The binder covers a mostly helical patch on a HAD family phosphatase from Azohydromonas, where small alanines and valines lie among glutamates and glutamines. It is a 71-residue minibinder that meets this surface with its second and third helices.

Target sequence: MRLIWDLGAVLLRWRPALLLRQVLPRHVTDEASATAWRRRFFVEGGEWGAFDRGDLDEPALAHRIARRTGLSEAEVQAVIVAVYEELQPLPESVALLQRFQKQGLRQHYFSNMPASYADHIERHHAFLQHFDGGLFSGRVKRMKPERGFYELAHERFGLEGQSVVFIDDHPENVQAARAFGWEAVLFRDAPQVAGELKALGLPA

Starting binder: DERDDELTDDERRERRRERRRVAIEAFPILLERLIALIERAADEGTPPGELASIASPALDGMAEAIAAIRA

The predicted pose of the binder on its target:
């Protein structure tokens, strides 16, 4: 039995609409505009995905988002910098991870994360040491929900012959994990996931 | 970029100047956010000795961005 964790919005705080409101208050003035700007800034299939995958560095990301959105490069750069602070450990999720570690459960992280943020996370967030290894998309130029990224995890984590349970907040990533042959739980919050993991036979 | 190694010395200097200018222009935006975070924490009763811990992750992020200019 192996447990595999997403990081963003699961173990690390990720509130992109609020972040944009905090960094860009002249553009993002209320909850409705924050929701709209979240979709506009972090457009699906856009530059942030390429950044996650390792296909863009921070200067190229800033330039491309600025050109597409009409924001200045400085404004986009400010958002890029603010994400380092945004990605803080979520205490309830970390407590659950620690409980499983103390019970001897082998656990891995499996994250769509740019290399620069991955470097920062490794230096500053001690909870990462509770894992038995992991993967960051930006270091291998593969990402969820690409089948090849799950294949790499299967090989890298030594998952052959293991029952796997995967936790992720994105339905598409969960669906791809199930198609690959993993059990998967859609994350909404730590109490909900703990209950679902207990129902699957894990010592939650 | 794979093509950085093929740039002339002048082109490398121009890229660094542009990255530095963008970073400098981003600083007032980041400072306003940092001040707002600290003010909110103080209003919520965070002791003065603990306000630096509110700021530390933001400063770490700024340091990461500045280090990236060197690349």
């Amino acid at each position: 039995m192996r447990l595999i964790w997403d990081l963003g919005a699961v173990l690390l705080r990720w509130r992109p609409a609020l972040l944009l409101r905090q960094v860009l208050p002249r553009h993002v003035t209320d909850e409705a505009s924050a929701t709209a700007w979240r979709r506009r800034f972090f457009v699906e299939g856009g530059e942030w995905g390429a950044f996650d995958r390792g296909d863009l560095d921070e200067p190229a990301l800033a330039h491309r988002i600025a050109r597409r959105t009409g924001l200045s490069e400085a404004e986009v750069q400010a958002v890029i910098v603010a994400v380092y602070e945004e990605l803080q450990p979520l205490p309830e999720s970390v407590a659950l991870l620690q409980r499983f570690q103390k019970q001897g459960l082998r656990q891995h992280y499996f994250s769509n994360m740019p290399a620069s943020y991955a470097d920062h996370i490794e230096r500053h967030h001690a909870f990462l040491q509770h894992f038995d290894g992991g993967l960051f998309s930006g270091r291998v130029k593969r990402m969820k929900p690409e089948r090849g990224f799950y294949e790499l995890a299967h090989e890298r984590f030594g998952l052959e012959g293991q029952s796997v349970v995967f936790i992720d907040d994105h339905p598409e990533n969960v669906q791809a994990a199930r198609a690959f042959g993993w059990e998967a739980v859609l994350f909404r919050d730590a109490p909900q996931v703990a209950g679902e993991l207990k129902a699957l036979g894990l010592p939650a | 970029d794979e093509r950085d190694d093929e740039l002339t010395d002048d082109e490398r200097r121009e890229r660094r100047r542009e990255r530095r200018r963008v970073a400098i222009e981003a600083f007032p935006i980041l400072l306003e956010r940092l001040i707002a975070l600290i003010e909110r924490a103080a209003d919520e009763g965070t002791p003065p000795g603990e306000l630096a811990s509110i700021a530390s992750p933001a400063l770490d992020g700024m340091a990461e961005a500045i280090a990236a200019i060197r690349a």

Every structure and outcome here was computed, and none was measured in an assay. Each design was built on the current lead, initially the starting binder.

## Design 1: I29L

Against the starting binder, the I29L variant lost heavily on predicted affinity. On helix 2, I29 had nestled against the target's V23, A74, E75 and A78, whereas with leucine the binder could not be placed reliably. The two side chains are equal in size, so the shape of isoleucine, branched close to the backbone, probably mattered.

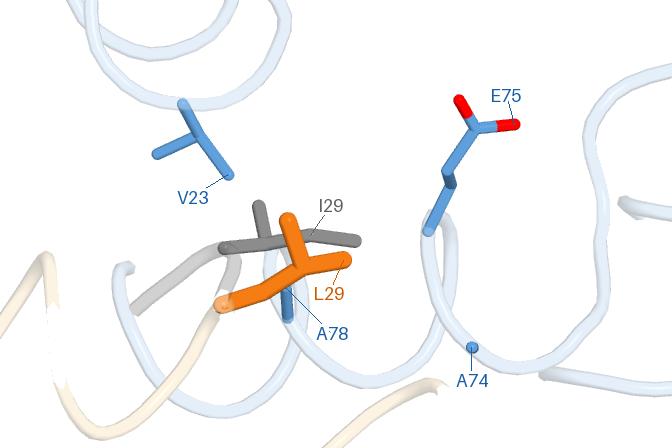
I29L beside target V23, A74, E75 and A78, with the old side chain gray, the new one orange and target residues blue. Only one of the repeated predictions is pictured each time, with dashes for its possible hydrogen bonds; the text follows the consensus of the predictions, so the two can differ.

## Design 2: A26L

The takeaway for A26L was that predicted binding improved greatly, making this the current lead. Leucine touched the same target residues as alanine, A74, Q77 and A78, but presumably filled the space over them better. The binder also shifted: its E25 gained a hydrogen bond to target S72 and contact with A74, while its R19 left target P59.

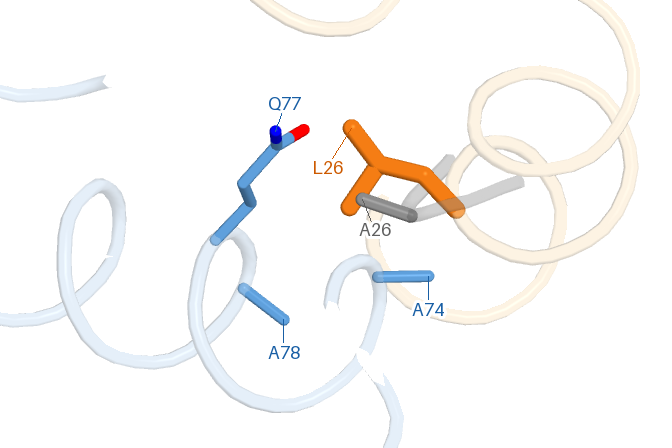
A26L with target A74, Q77 and A78.

## Design 3: S53L

Carrying S53L, the binder was predicted to bind much like the current lead, which stayed in place. Serine and leucine alike only grazed target H124 from helix 3, so the extra hydrophobic surface apparently found little to cover.

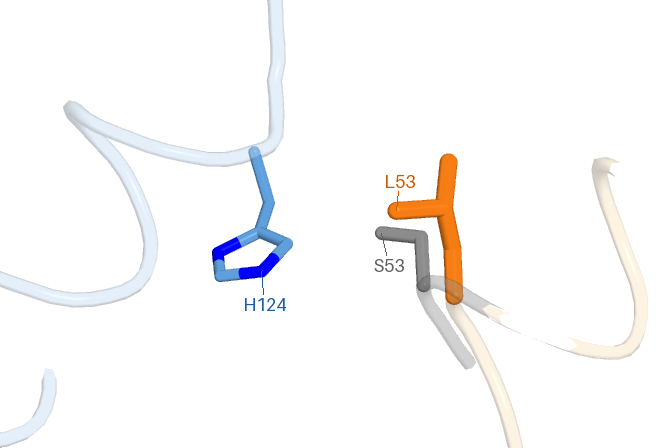
S53L next to target H124.

## Design 4: L37K

L37K sharply weakened modelled binding and was dropped. On helix 2, L37 had rested against target E85, and the lysine variant gave no dependable complex. A lysine near a glutamate looks attractive, but a charge is costly to bury, and the leucine may have supplied packing that lysine could not.

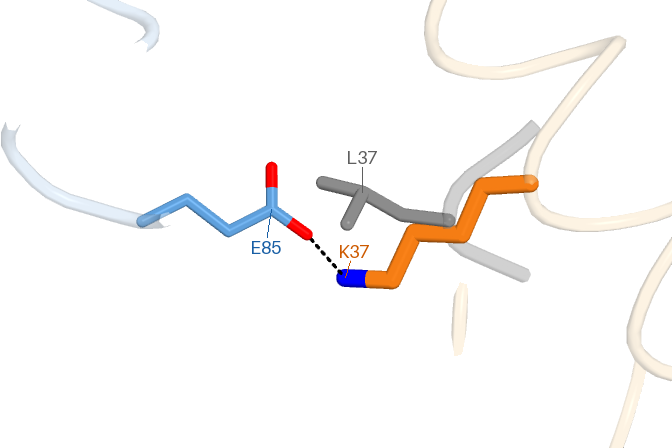
L37K near target E85.

## Design 5: I54R

With I54R swapped in, the design ended up a stronger predicted binder and became the current lead. Isoleucine on helix 3 had scarcely reached target E85 and Q88. Arginine lay against both and formed a salt bridge with E85, which seemingly outweighed the nearby positive charge of target R13.

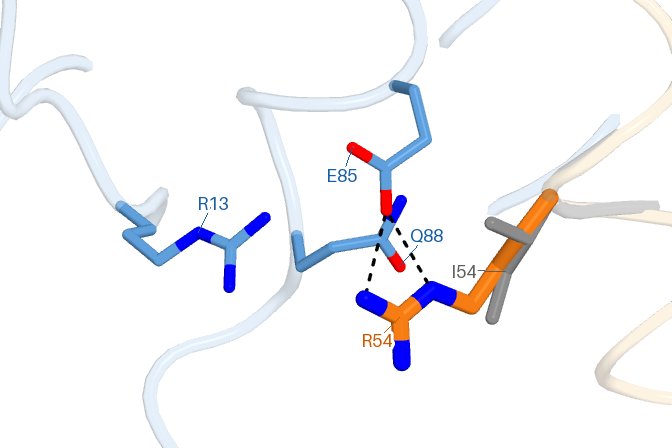
I54R among target R13, E85 and Q88.

## Design 6: L26W

Against the current lead, the L26W variant lost badly on computed affinity, so leucine stayed. Its contacts with target A74, Q77 and A78 gave way to a binding mode too uncertain to interpret. Since leucine had beaten alanine, I read this as a size limit that tryptophan exceeded.

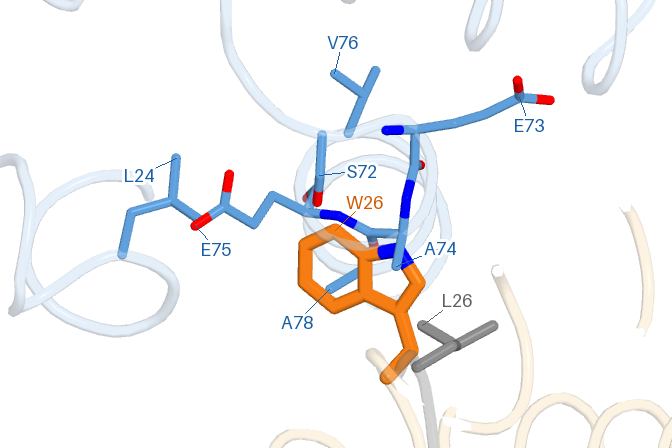
L26W laid onto the earlier design's pose, with target L24, S72 to V76, and A78.

## Design 7: D43E+A58Y

For D43E+A58Y, the upshot was better predicted binding, and both replacements entered the current lead. Binder position 43 made no lasting target contact with either side chain. On helix 3, A58 had only brushed target V81, whereas tyrosine covered V81, A82 and E85 and hydrogen-bonded to E85. Binder R33 also traded its salt bridge with E85 for a hydrogen bond to the backbone of target Q22. Tyrosine is the likelier contributor, though this pair did not isolate it.

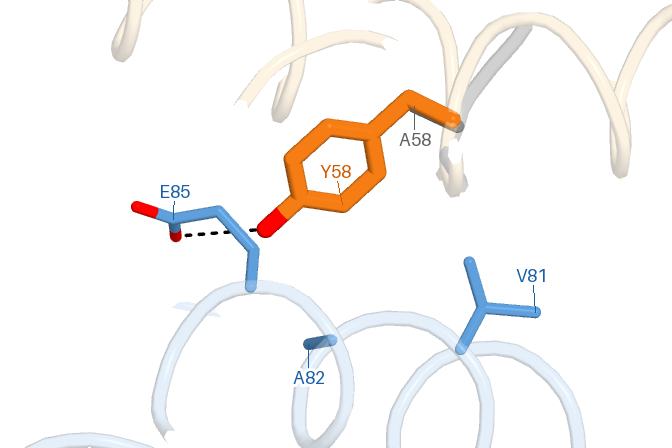
A58Y against target V81, A82 and E85.

## Design 8: R21E+S53A

With R21E+S53A, the binder was expected to be no different from the current lead, and neither replacement was kept. Binder position 21 had no stable target contact with either charge. Alanine at 53 gave up the hydrogen bond that serine now made to target H124, suggesting that this bond was worth little.

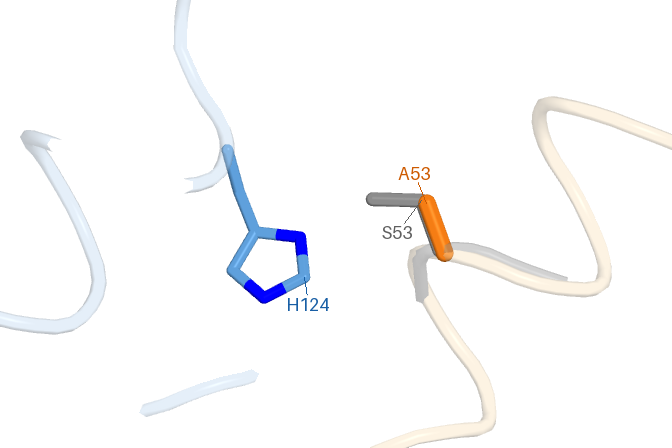
S53A beside target H124.

## Design 9: R33N+S56Q

R33N+S56Q left modelled binding essentially unchanged and was not carried forward. Asparagine retained contact with target V23 but lost arginine's hold on target Q22, while glutamine at 56 lost serine's faint contact with target H120 and H124. New contacts, from binder I29 to target A74 and binder L37 to target E85, may have compensated.

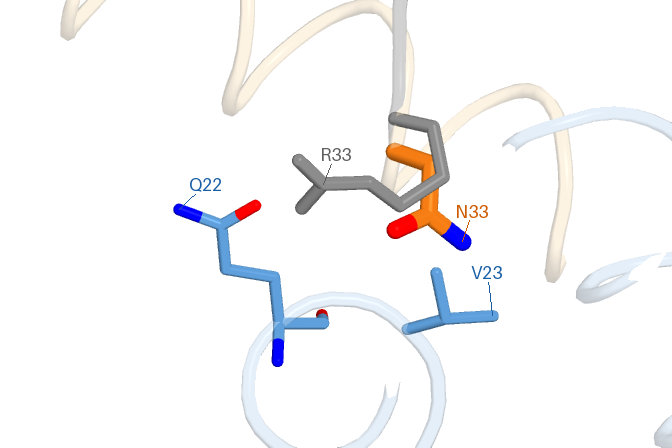
R33N with target Q22 and V23.

## Design 10: P57Q+Y58V

Swapping in P57Q+Y58V gave a weaker predicted binder, and the current lead stood. Glutamine kept proline's contacts with target Y84 and H120. Valine hardly reached target V81 and lost tyrosine's contacts with A82 and E85, including the hydrogen bond. That points to the missing ring, although a cost from replacing proline cannot be excluded.

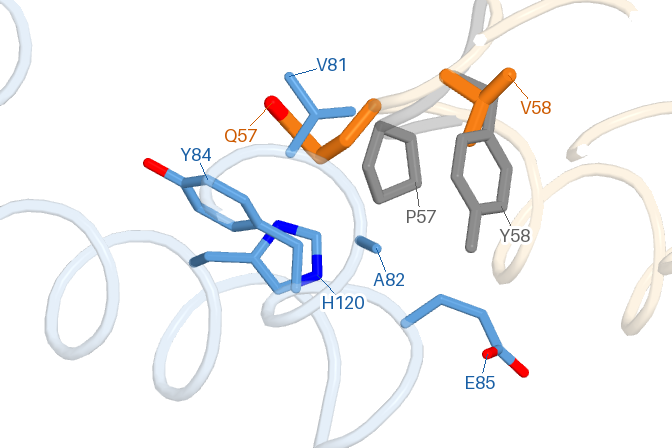
P57Q+Y58V with target V81, A82, Y84, E85 and H120.

## Design 11: R33L

Set against the current lead, the R33L variant fell far behind on predicted affinity and was discarded. Arginine had leaned on target Q22 and V23 and hydrogen-bonded to the Q22 backbone, while leucine merely skimmed V23 and A82. The binder shifted, and its E25 lost the hydrogen bond to target S72, pairing with target R26 instead. Because asparagine had been tolerated alongside S56Q, position 33 may need polarity more than charge.

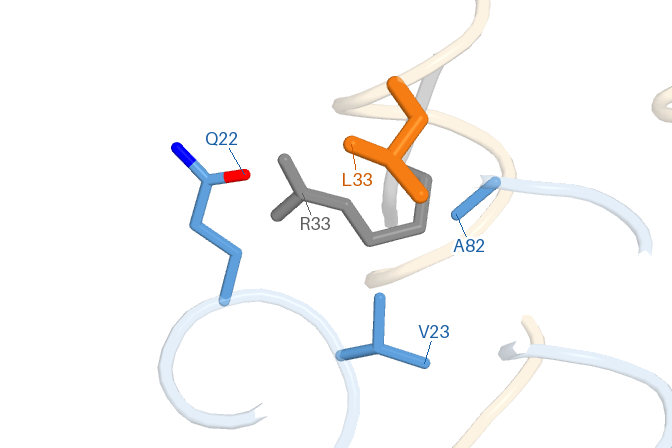
R33L near target Q22, V23 and A82.

## Design 12: Y58F

The verdict on Y58F was that computed binding held steady, and tyrosine remained. Phenylalanine covered the same target residues, V81, A82 and E85, without the hydrogen bond to E85. Removing just the hydroxyl is a clean comparison, and it suggests that ring packing did most of the work here.

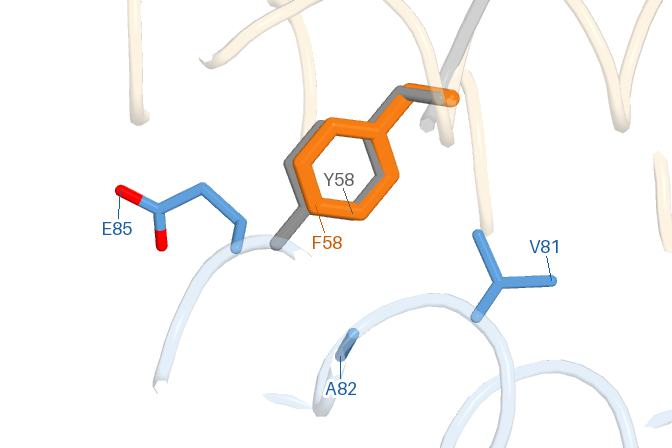
Y58F over target V81, A82 and E85.

## Design 13: S53A

Carrying S53A alone, the binder was predicted to match the current lead, which was retained. Alanine lost the hydrogen bond to target H124 and made no persistent contact of its own. As with R21E+S53A, the bond looked dispensable, perhaps because water can satisfy the same groups.

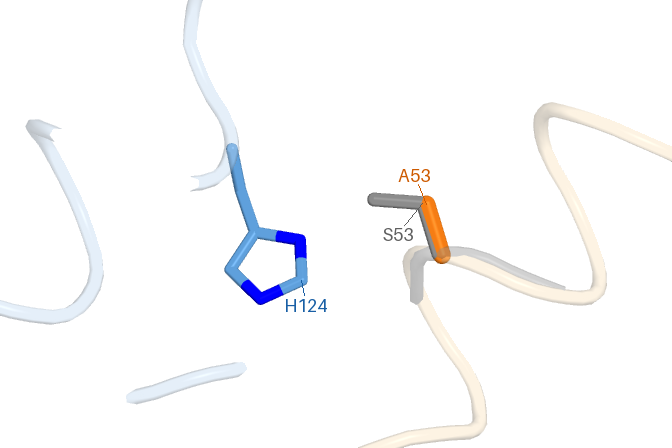
S53A and target H124.

## Design 14: S53Q

S53Q made no appreciable difference to predicted binding and was not adopted. Glutamine exchanged serine's hydrogen bond to target H124 for one to target Q88, while lying against H124. The richer contacts brought no evident gain, consistent with a permissive position.

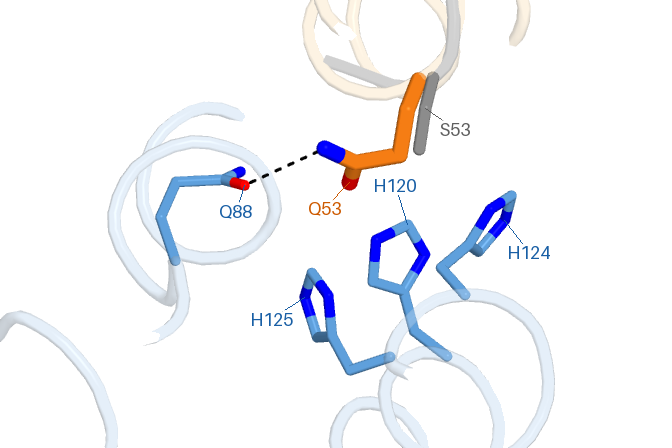
S53Q among target Q88, H120, H124 and H125.

## Design 15: E25W

Once E25W was swapped in, the design ended up a far weaker predicted binder and was set aside. On helix 2, glutamate had hydrogen-bonded to target S72 and touched A74, despite the like charge of nearby E75. Tryptophan yielded no trustworthy placement, so the lost bond, the added bulk or both could have been responsible.

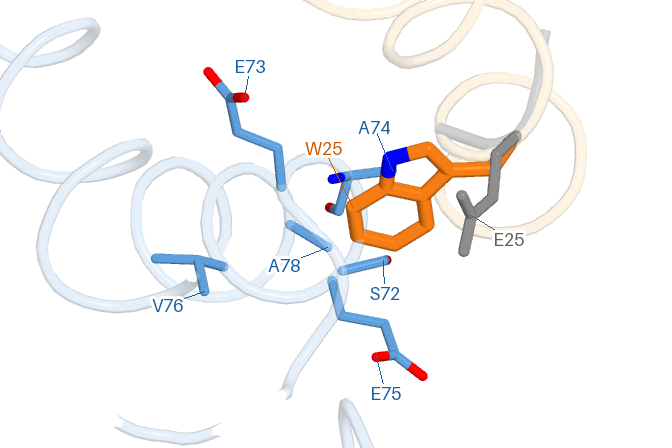
E25W laid onto the earlier design's pose, with target S72 to V76 and A78.

## Design 16: A23G+E32A

Against the current lead, the A23G+E32A variant tied on modelled affinity, and neither replacement was retained. These helix 2 positions had no consistent contact with the target before or after, which probably explains why trimming them mattered so little.

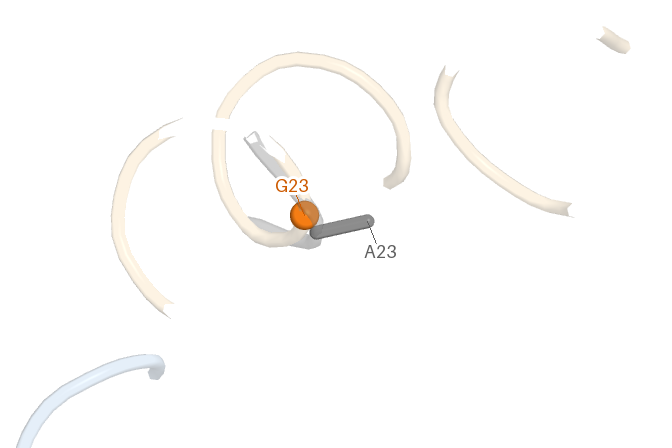
A23G, with no target residue close enough to be drawn.

## Design 17: V22Q

For V22Q, the result was that predicted binding stayed level, leaving the current lead unchanged. Valine on helix 2 had contacted target E73 and A74, and glutamine kept only E73. The contact with A74 from this position was apparently expendable.

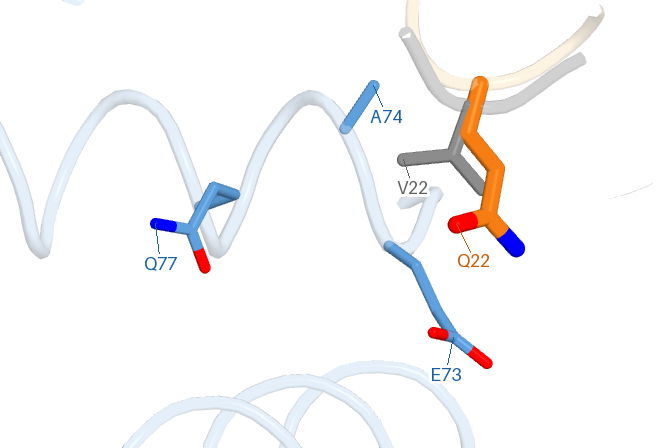
V22Q beside target E73, A74 and Q77.

## Design 18: E18H+E25L

Bearing E18H+E25L, the binder was expected to be much weaker than the current lead, and the pair was rejected. Histidine removed a negative charge near target E73 but made little contact. Leucine lost glutamate's hydrogen bond to target S72 and only grazed A74, while binder R33 and Y58 lost their hydrogen bonds to the target too. Together with E25W, this implicates position 25, though E18H was never tested alone.

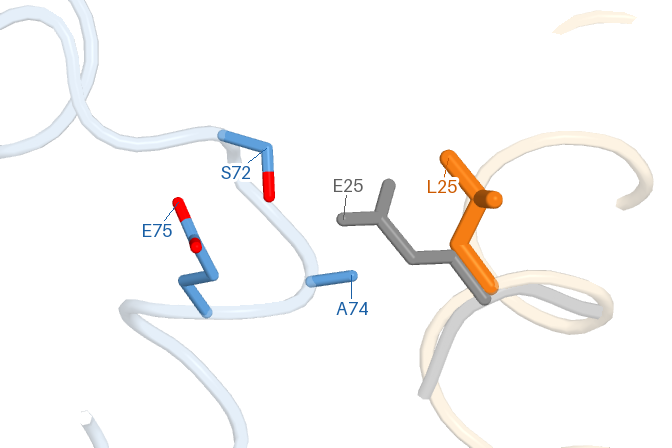
E25L with target S72, A74 and E75.

## The final design and what the target wants

The best design was design 7, which carried A26L+D43E+I54R+A58Y relative to the start and was predicted to bind far better, with a confidently modelled interface.

Final binder: DERDDELTDDERRERRRERRRVAIELFPILLERLIALIERAAEEGTPPGELASRASPYLDGMAEAIAAIRA

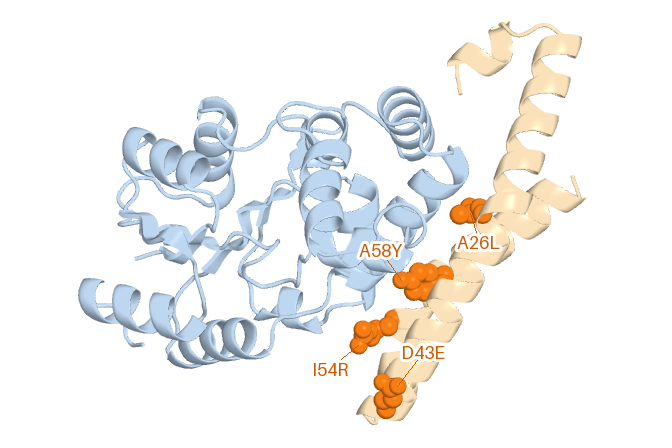
The whole final complex, with the target pale blue, the binder pale orange and side chains that differ from the start as orange spheres.

The predictions favor closely fitted aliphatic side chains on binder helix 2, where L26, I29 and L30 cover the target helix from A74 to V81. Leucine suited 26 far better than alanine or tryptophan, and isoleucine suited 29 far better than leucine, while 30 was never varied. On helix 3, they favor an aromatic ring at 58, either tyrosine or phenylalanine, over target V81, A82 and E85, and an arginine at 54 to pair with E85.

Around that core, they favor glutamate at binder position 25, within reach of target S72, and probably a polar side chain at 33, near target Q22 and V23. Binder position 53 accepted everything tried, and 22 accepted glutamine. On this computed evidence, the main things to avoid in the binder are excess bulk at 26, altered branching at 29, hydrophobic replacements at 25 or 33, lysine at 37 and a small side chain at 58.